Scientist: The target is a plasmid stabilization system protein from Methanosaeta sp. PtaU1.Bin112, possibly just one domain of it: MTPYRPALSKKLKAKMEKIYRKDRQLYDALMKKISEILNDPHHYKPLKHDLKGFYRVHIEKSFVMIFSVEENSNIVKFIDLDHHDEIYRRK

The starting binder is a nanobody, numbered sequentially rather than by an antibody scheme: QVQLQESGGGLVQAGGSLRLSCKASGITVSKFIMTWYRQAPGKERELVALISIGGSSSTVDSVKGRFTISRDNVQNTVYLEMNNLKPEDTAVYYCNALGFGLGLDYWGQGTQVTVSS

This is the structural model for those sequences.
């Protein structure tokens, strides 16, 4: 529907570069989901703890993509990609 | 070497149609987020249309119903079909291929679209 421009954090860019080099199948799967998020970021619901409009979307079995949406400029900020177990550890 | 080459621009009367092409080499378009941007004189570059890796397309409200983005994976080419053109559509149109990694952000040189009344 309405397209959003992607913006990537420095941290996410570095993580995706490592995945691109070491596991292209995983990279391709992540890019597919990233593209889906961009097409309809409001299809996803923020978790209860994300009062500032952050979103967490599970990708594959083990990963969570963290992003936010800037409505005034139609930007989706992709912030981080975390492994599922690390998120539950409450660092 | 990655190259995106836009073509199909030109001078057209208001109400007319153009189809822009973005031929890619050195990458596979279906593995990138493919986007058309445009830049009018004195203005910032703005997003016009996006096609997802899965093939879903979207356009900004100002061109909704008039512009269509599509992708031909065999020809490794992305298109922007522009109908009912208006003088406000006058701009240089750029193709962008975006991946999420170091240096995976490629741009074409642009193609001029000029719409006269």
């Amino acid at each position: 529907m309405t397209p959003y421009r992607p913006a990537l954090s420095k941290k996410l860019k570095a993580k995706m570069e490592k995945i691109y080099r070491k596991d292209r199948q995983l990279y391709d799967a992540l890019m597919k989901k990233i593209s889906e998020i961009l097409n309809d970021p409001h299809h996803y619901k923020p978790l209860k703890h994300d009062l500032k409009g952050f979103y967490r979307v599970h990708i594959e079995k083990s990963f969570v993509m963290i992003f936010s949406v800037e409505e005034n400029s139609n930007i989706v900020k992709f912030i981080d990609l975390d492994h599922h177990d690390e998120i539950y550890r409450r660092k | 070497q990655v190259q995106l080459q836009e073509s199909g621009g030109g001078l057209v009367q208001a109400g007319g149609s153009l189809r822009l092409s973005c031929k890619a080499s050195g990458i596979t378009v279906s593995k990138f987020i493919m986007t058309w941007y445009r830049q009018a004189p004195g203005k910032e570059r703005e997003l016009v249309a996006l096609i997802s890796i899965g093939g879903s397309s979207s356009t900004v409200d100002s061109v909704k119903g008039r512009f269509t983005i599509s992708r031909d994976n065999v020809q490794n080419t992305v298109y922007l079909e522009m109908n009912n053109l208006k003088p406000e559509d006058t701009a240089v149109y750029y193709c962008n291929a975006l991946g999420f990694g170091l240096g995976l952000d490629y741009w074409g040189q642009g193609t001029q679209v000029t719409v006269s009344s």

Where do they meet?

Colleague: The site spans the target's N-terminal residues M1 to L8, helical stretches from K13 to Y20 and Y27 to N39, and F78 on a strand. All structures and binding effects here are computed, not measured. Each step is compared with the running best, initially the starting design.

Scientist: How does K31->Y, in the binder's CDR1, affect the favourability of binding?

Colleague: It is predicted to drop sharply. K31 forms a salt bridge with target D28, which neutral tyrosine cannot replace. The variant has no reliable placement, so the lost charge is only a plausible cause. K31 stays.

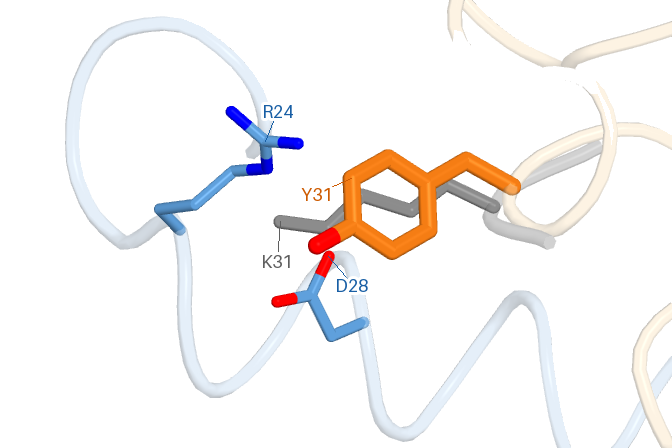
K31->Y near target R24 and D28, with the old side chain gray, the new one orange and target residues blue. These views use one predicted model apiece and draw its polar contacts as dashes; some don't hold up in repeat predictions, and the text doesn't count them.

Scientist: Does L50->F, in CDR2, reduce affinity?

Colleague: Yes, predicted affinity decreases. L50 only grazes target P3, Y4 and N39, but that need not mean there is room for a ring. The modelled complex becomes uncertain, and we keep leucine.

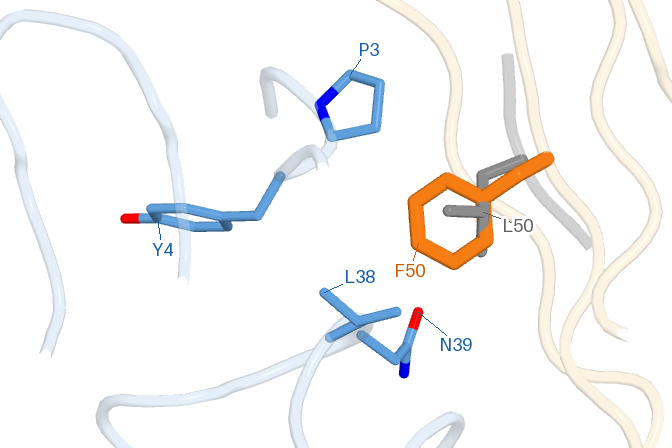
L50->F beside target P3, Y4, L38 and N39.

Scientist: Does I33->N, in CDR1, leave binding intact?

Colleague: No, it impairs predicted binding. I33 rests against target M31 and L38, and a polar amide probably suits those greasy neighbours poorly. No dependable pose emerges, so I33 remains.

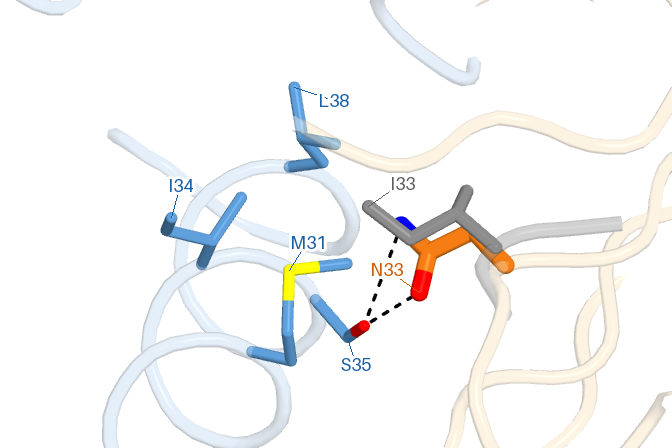
I33->N beside target M31, I34, S35 and L38.

Scientist: True or false: G99->R with F100->Y, both in CDR3, changes binding very little.

Colleague: False; predicted binding improves greatly, making this the running best. Arginine leans on target M31, which glycine hardly reached. Tyrosine keeps phenylalanine's contacts with target L8, M16, M31 and I34 and its backbone hydrogen bond to Y27, while exchanging L12 and F78 for P6. Elsewhere, binder L50 settles against target P3, and S58 replaces S52 in hydrogen bonding to target N39. Neither substitution can claim the gain alone.

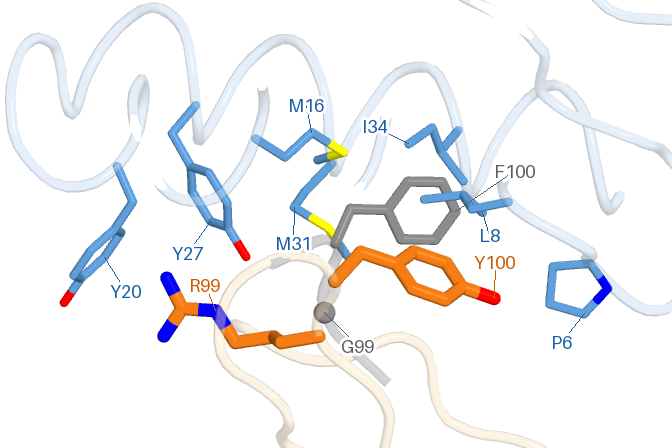
G99->R and F100->Y among target P6, L8, M16, Y20, Y27, M31 and I34.

Scientist: What do S58->M, in CDR2, and Y100->E do to the favourability of binding?

Colleague: It falls steeply in the prediction, with no trustworthy pose. Methionine lacks the hydroxyl that S58 offers target N39, and glutamate brings a charge to the hydrophobic patch that Y100 covers. Either could be responsible, and neither is kept.

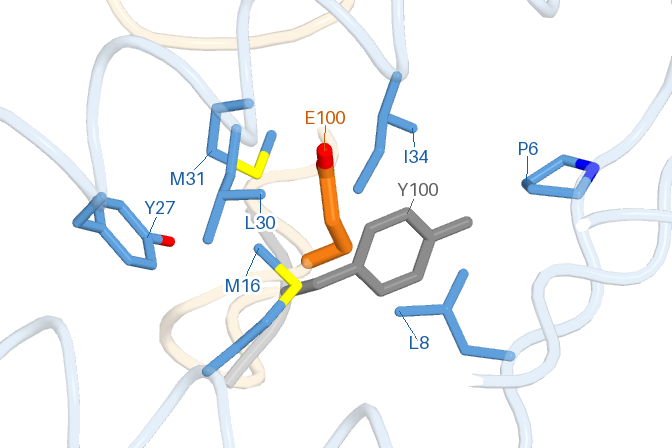
Y100->E laid onto the earlier pose, with target P6, L8, M16, Y27, L30, M31 and I34.

Scientist: Does R99->P weaken affinity?

Colleague: Yes, predicted affinity decreases greatly. Proline touches target M16 and Y27 as well as M31, but the binder shifts. Its L50 leaves target P3, and S52 and I53 lose interactions with target S35, although K31 regains its salt bridge. Proline's rigid backbone may reshape CDR3 at CDR2's expense. R99 stays.

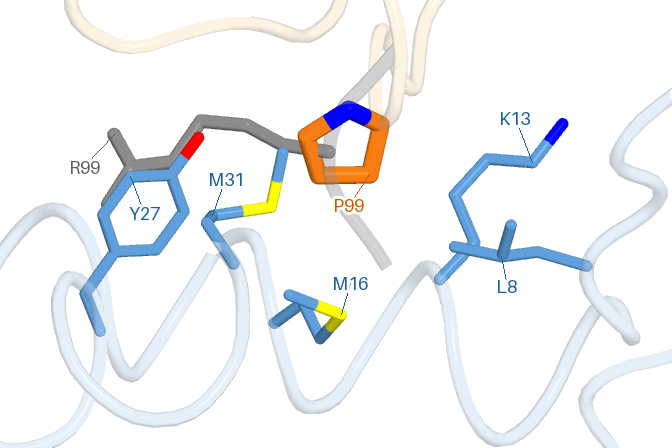
R99->P with the old binder laid onto the new pose, near target L8, K13, M16, Y27 and M31.

Scientist: Does binding survive G54->Y, in CDR2?

Colleague: No, it is predicted to suffer badly. G54 just brushes target K32, and the variant cannot be placed with confidence. The contacts say little about why; the loop may need glycine's flexibility or small size. We keep it.

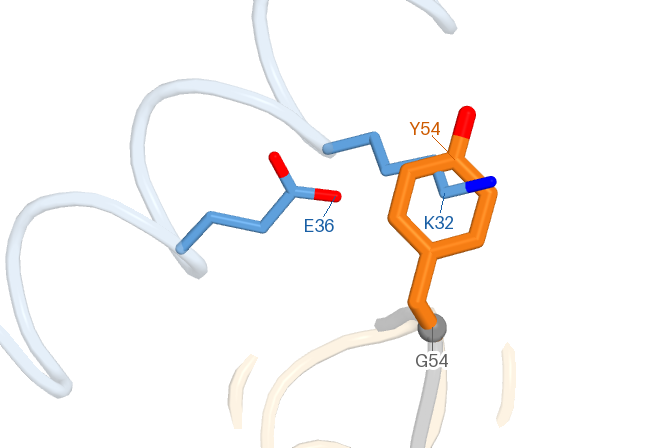
G54->Y laid onto the earlier pose, near target K32 and E36.

Scientist: True or false: S58->T makes little difference.

Colleague: False; modelled binding deteriorates severely, and the pose is uncertain. Binder S58 nestles against target M1, T2 and P3 while hydrogen bonding to N39. Threonine retains a hydroxyl, so its extra methyl may crowd this spot or misdirect that bond. Serine stays.

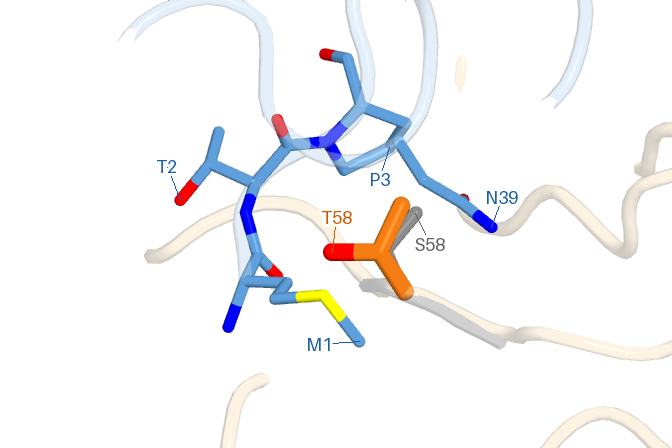
S58->T laid onto the earlier pose, with target M1, T2, P3 and N39.

Scientist: How does the neighbouring T59->V affect favourability?

Colleague: It goes up in the prediction, and this becomes the running best. T59 has a backbone hydrogen bond with target M1, whereas the similarly shaped, nonpolar valine only skims M1 to P3. Binder K64, in the framework, gains a hydrogen bond to target T2. The benefit may be indirect, since valine's own contacts don't explain it.

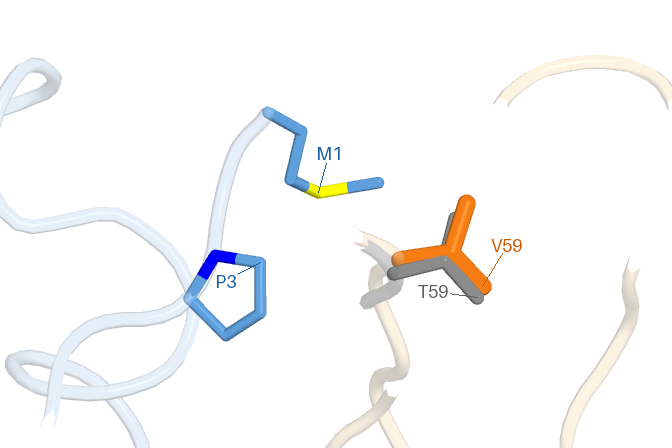
T59->V near target M1 and P3.

Scientist: Do S52->K, in CDR2, and Y100->R reduce affinity?

Colleague: Yes, predicted affinity drops a long way, and no convincing complex forms. Small S52 sits against target S35, while Y100 lies among hydrophobic side chains. Long, charged replacements could disturb either place, so the blame can't be assigned. Both are dropped.

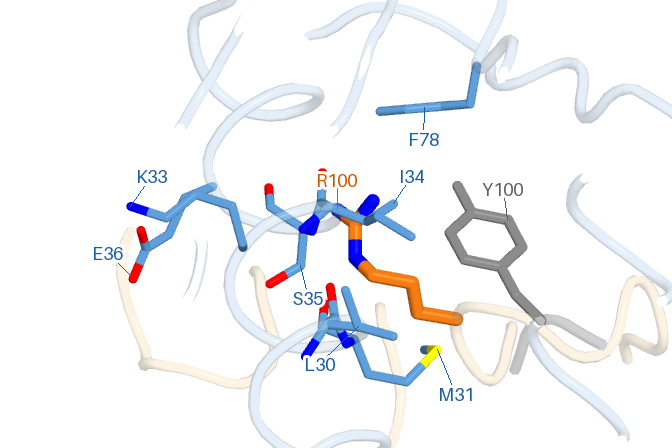
Y100->R laid onto the earlier pose, with target L30, M31, K33, I34, S35, E36 and F78.

Scientist: Does I53->S, in CDR2, leave binding intact?

Colleague: No, it greatly impairs predicted binding. I53 lies across target M31, K32 and S35, with a backbone hydrogen bond to S35. Serine could still offer that backbone, so the missing hydrophobic bulk is the likelier problem, though its pose is unreliable. I53 remains.

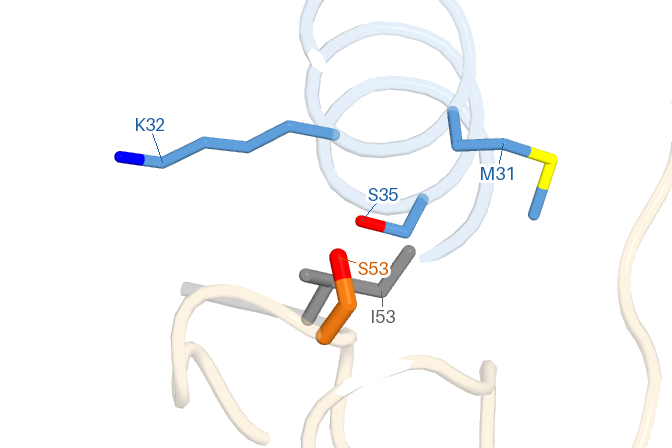
I53->S laid onto the earlier pose, with target M31, K32 and S35.

Scientist: True or false: S58->E barely changes binding.

Colleague: False; computed binding deteriorates markedly, without a credible pose. S58 now hydrogen bonds with both the side chain and backbone of target N39. Glutamate is longer, charged and ordinarily no hydrogen bond donor. As with threonine, the space seems to suit serine better, and we keep it.

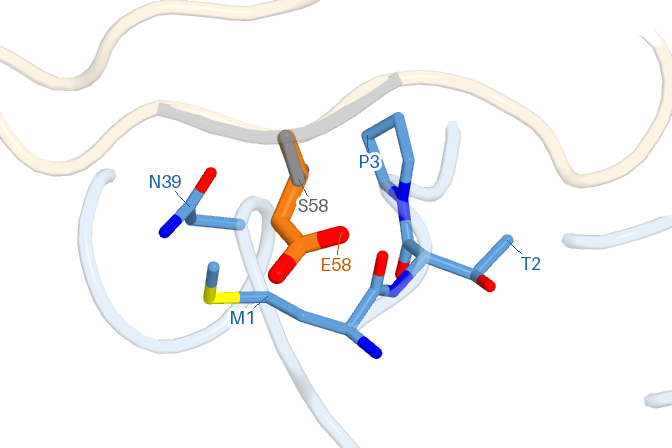
S58->E laid onto the earlier pose, with target M1, T2, P3 and N39.

Scientist: What happens to the favourability of binding with Y100->L?

Colleague: It is predicted to rise, giving a new running best. Leucine keeps target P6, I34 and the backbone hydrogen bond to Y27, but gives up close contact with L8, M16 and M31. Binder L98 regains target P6, and R99, no longer against M31, now lies on Y27 and forms a salt bridge with D28. A smaller hydrophobic side chain may let the loop seat better.

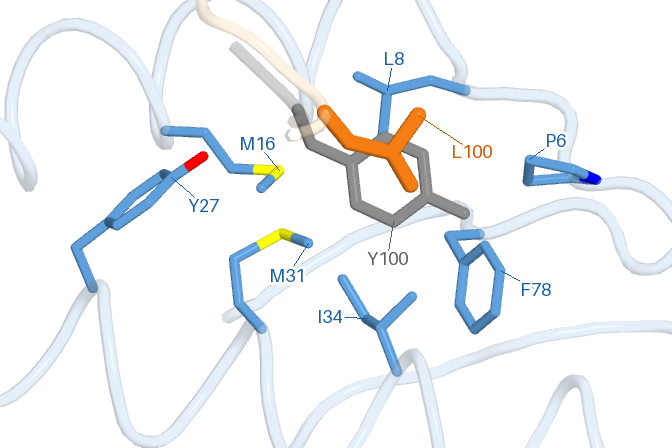
Y100->L among target P6, L8, M16, Y27, M31, I34 and F78.

Scientist: Do R99->G and L100->F, the starting residues, lower affinity?

Colleague: Yes, predicted affinity falls substantially. Phenylalanine reaches more of the hydrophobic patch, including target L12 and F78, but glycine loses the salt bridge to target D28, which binder K31 takes over. Binder L50 loses target P3, and S58 loses M1 and a backbone hydrogen bond to N39. Wider local contact apparently doesn't make up for these losses, though the substitutions can't be separated. R99 and L100 stay.

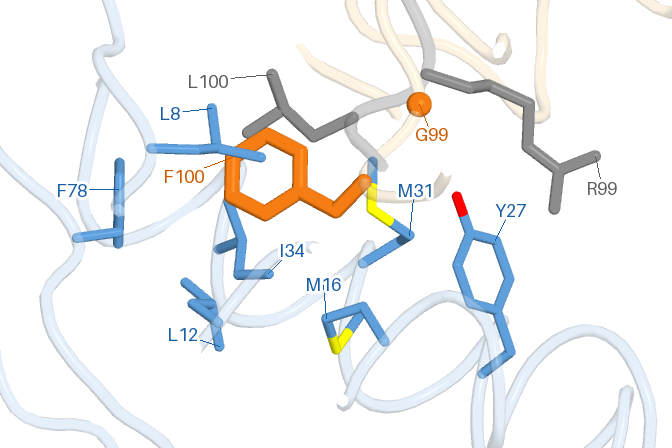
R99->G and L100->F among target L8, L12, M16, Y27, M31, I34 and F78.

Scientist: Does L50->F with S58->G leave binding intact?

Colleague: No, predicted binding is much poorer, and the placement is doubtful. Both binder residues currently meet target P3 and N39. Glycine removes the hydroxyl, and any room it frees fails to rescue phenylalanine, which was already unfavourable alone. Neither is kept.

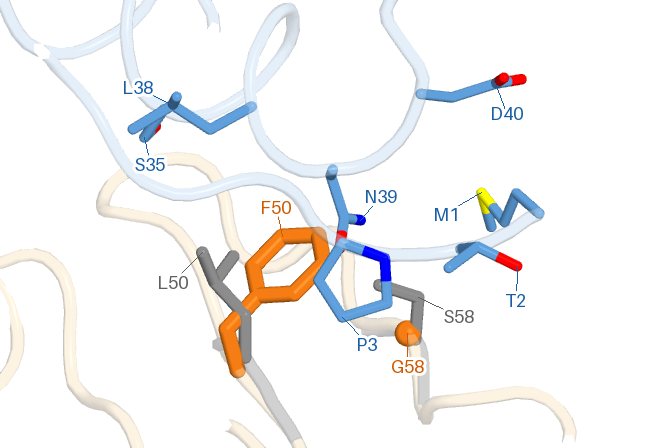
L50->F and S58->G laid onto the earlier pose, with target M1, T2, P3, S35, L38, N39 and D40.

Scientist: True or false: I33->L with G101->M, in CDR3, changes binding very little.

Colleague: False; predicted binding deteriorates heavily, with no settled pose. I33 rests on target M31 and S35, while G101 lies just within reach of target L8, K13, M16 and E17. Leucine's different branching or methionine's bulk could spoil the fit, and the pair doesn't reveal which. Both are discarded.

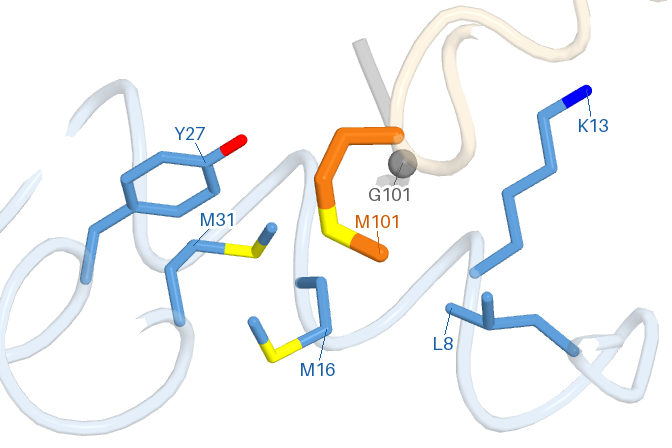
G101->M near target L8, K13, M16, Y27 and M31.

Scientist: Which design is best overall?

Colleague: The one carrying T59->V, G99->R and F100->L, reached by way of tyrosine. Its interface is confidently modelled, and it is predicted to bind far better than the start: QVQLQESGGGLVQAGGSLRLSCKASGITVSKFIMTWYRQAPGKERELVALISIGGSSSVVDSVKGRFTISRDNVQNTVYLEMNNLKPEDTAVYYCNALRLGLGLDYWGQGTQVTVSS

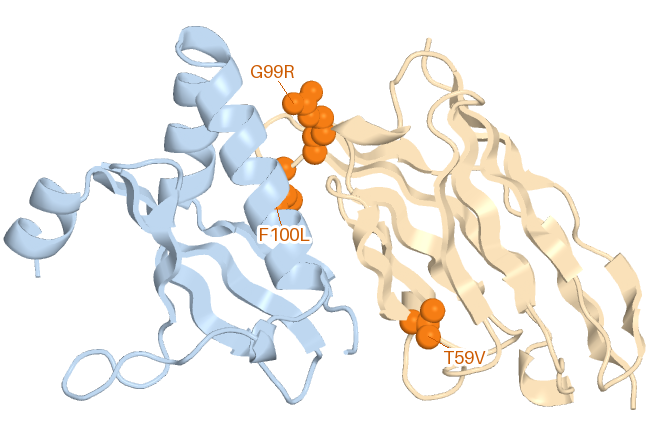
The whole final complex, with the target pale blue, the binder pale orange and side chains that differ from the start as orange spheres.

Scientist: So what does this target want from a binder?

Colleague: The predictions favour hydrophobic side chains of the right size, supported by well-placed polar contacts. In CDR3, that means leucine at 100 against target P6 and I34, beside an arginine at 99 that reaches target D28. Binder L98 and L102 extend the contact over target P6, Y20 and Y27. Isoleucines at 33 and 53 cover the helix around target M31 and S35.

Near target P3 and N39, the predictions favour leucine at 50 and serine at 58, with valine next door at 59. The framework contributes too: Y37, L47 and V60 cover target P3 and R5, while D61 and K64 hydrogen bond to target T2.

They disfavour polar replacements at 33 or 53, aromatic rings at 50 or 54, proline at 99, and even a modest enlargement at 58. Charge at 100 also looks risky, though it appears only alongside other substitutions. Above all, they favour a side chain that lets CDR2 and CDR3 seat together over one that simply touches more of the target.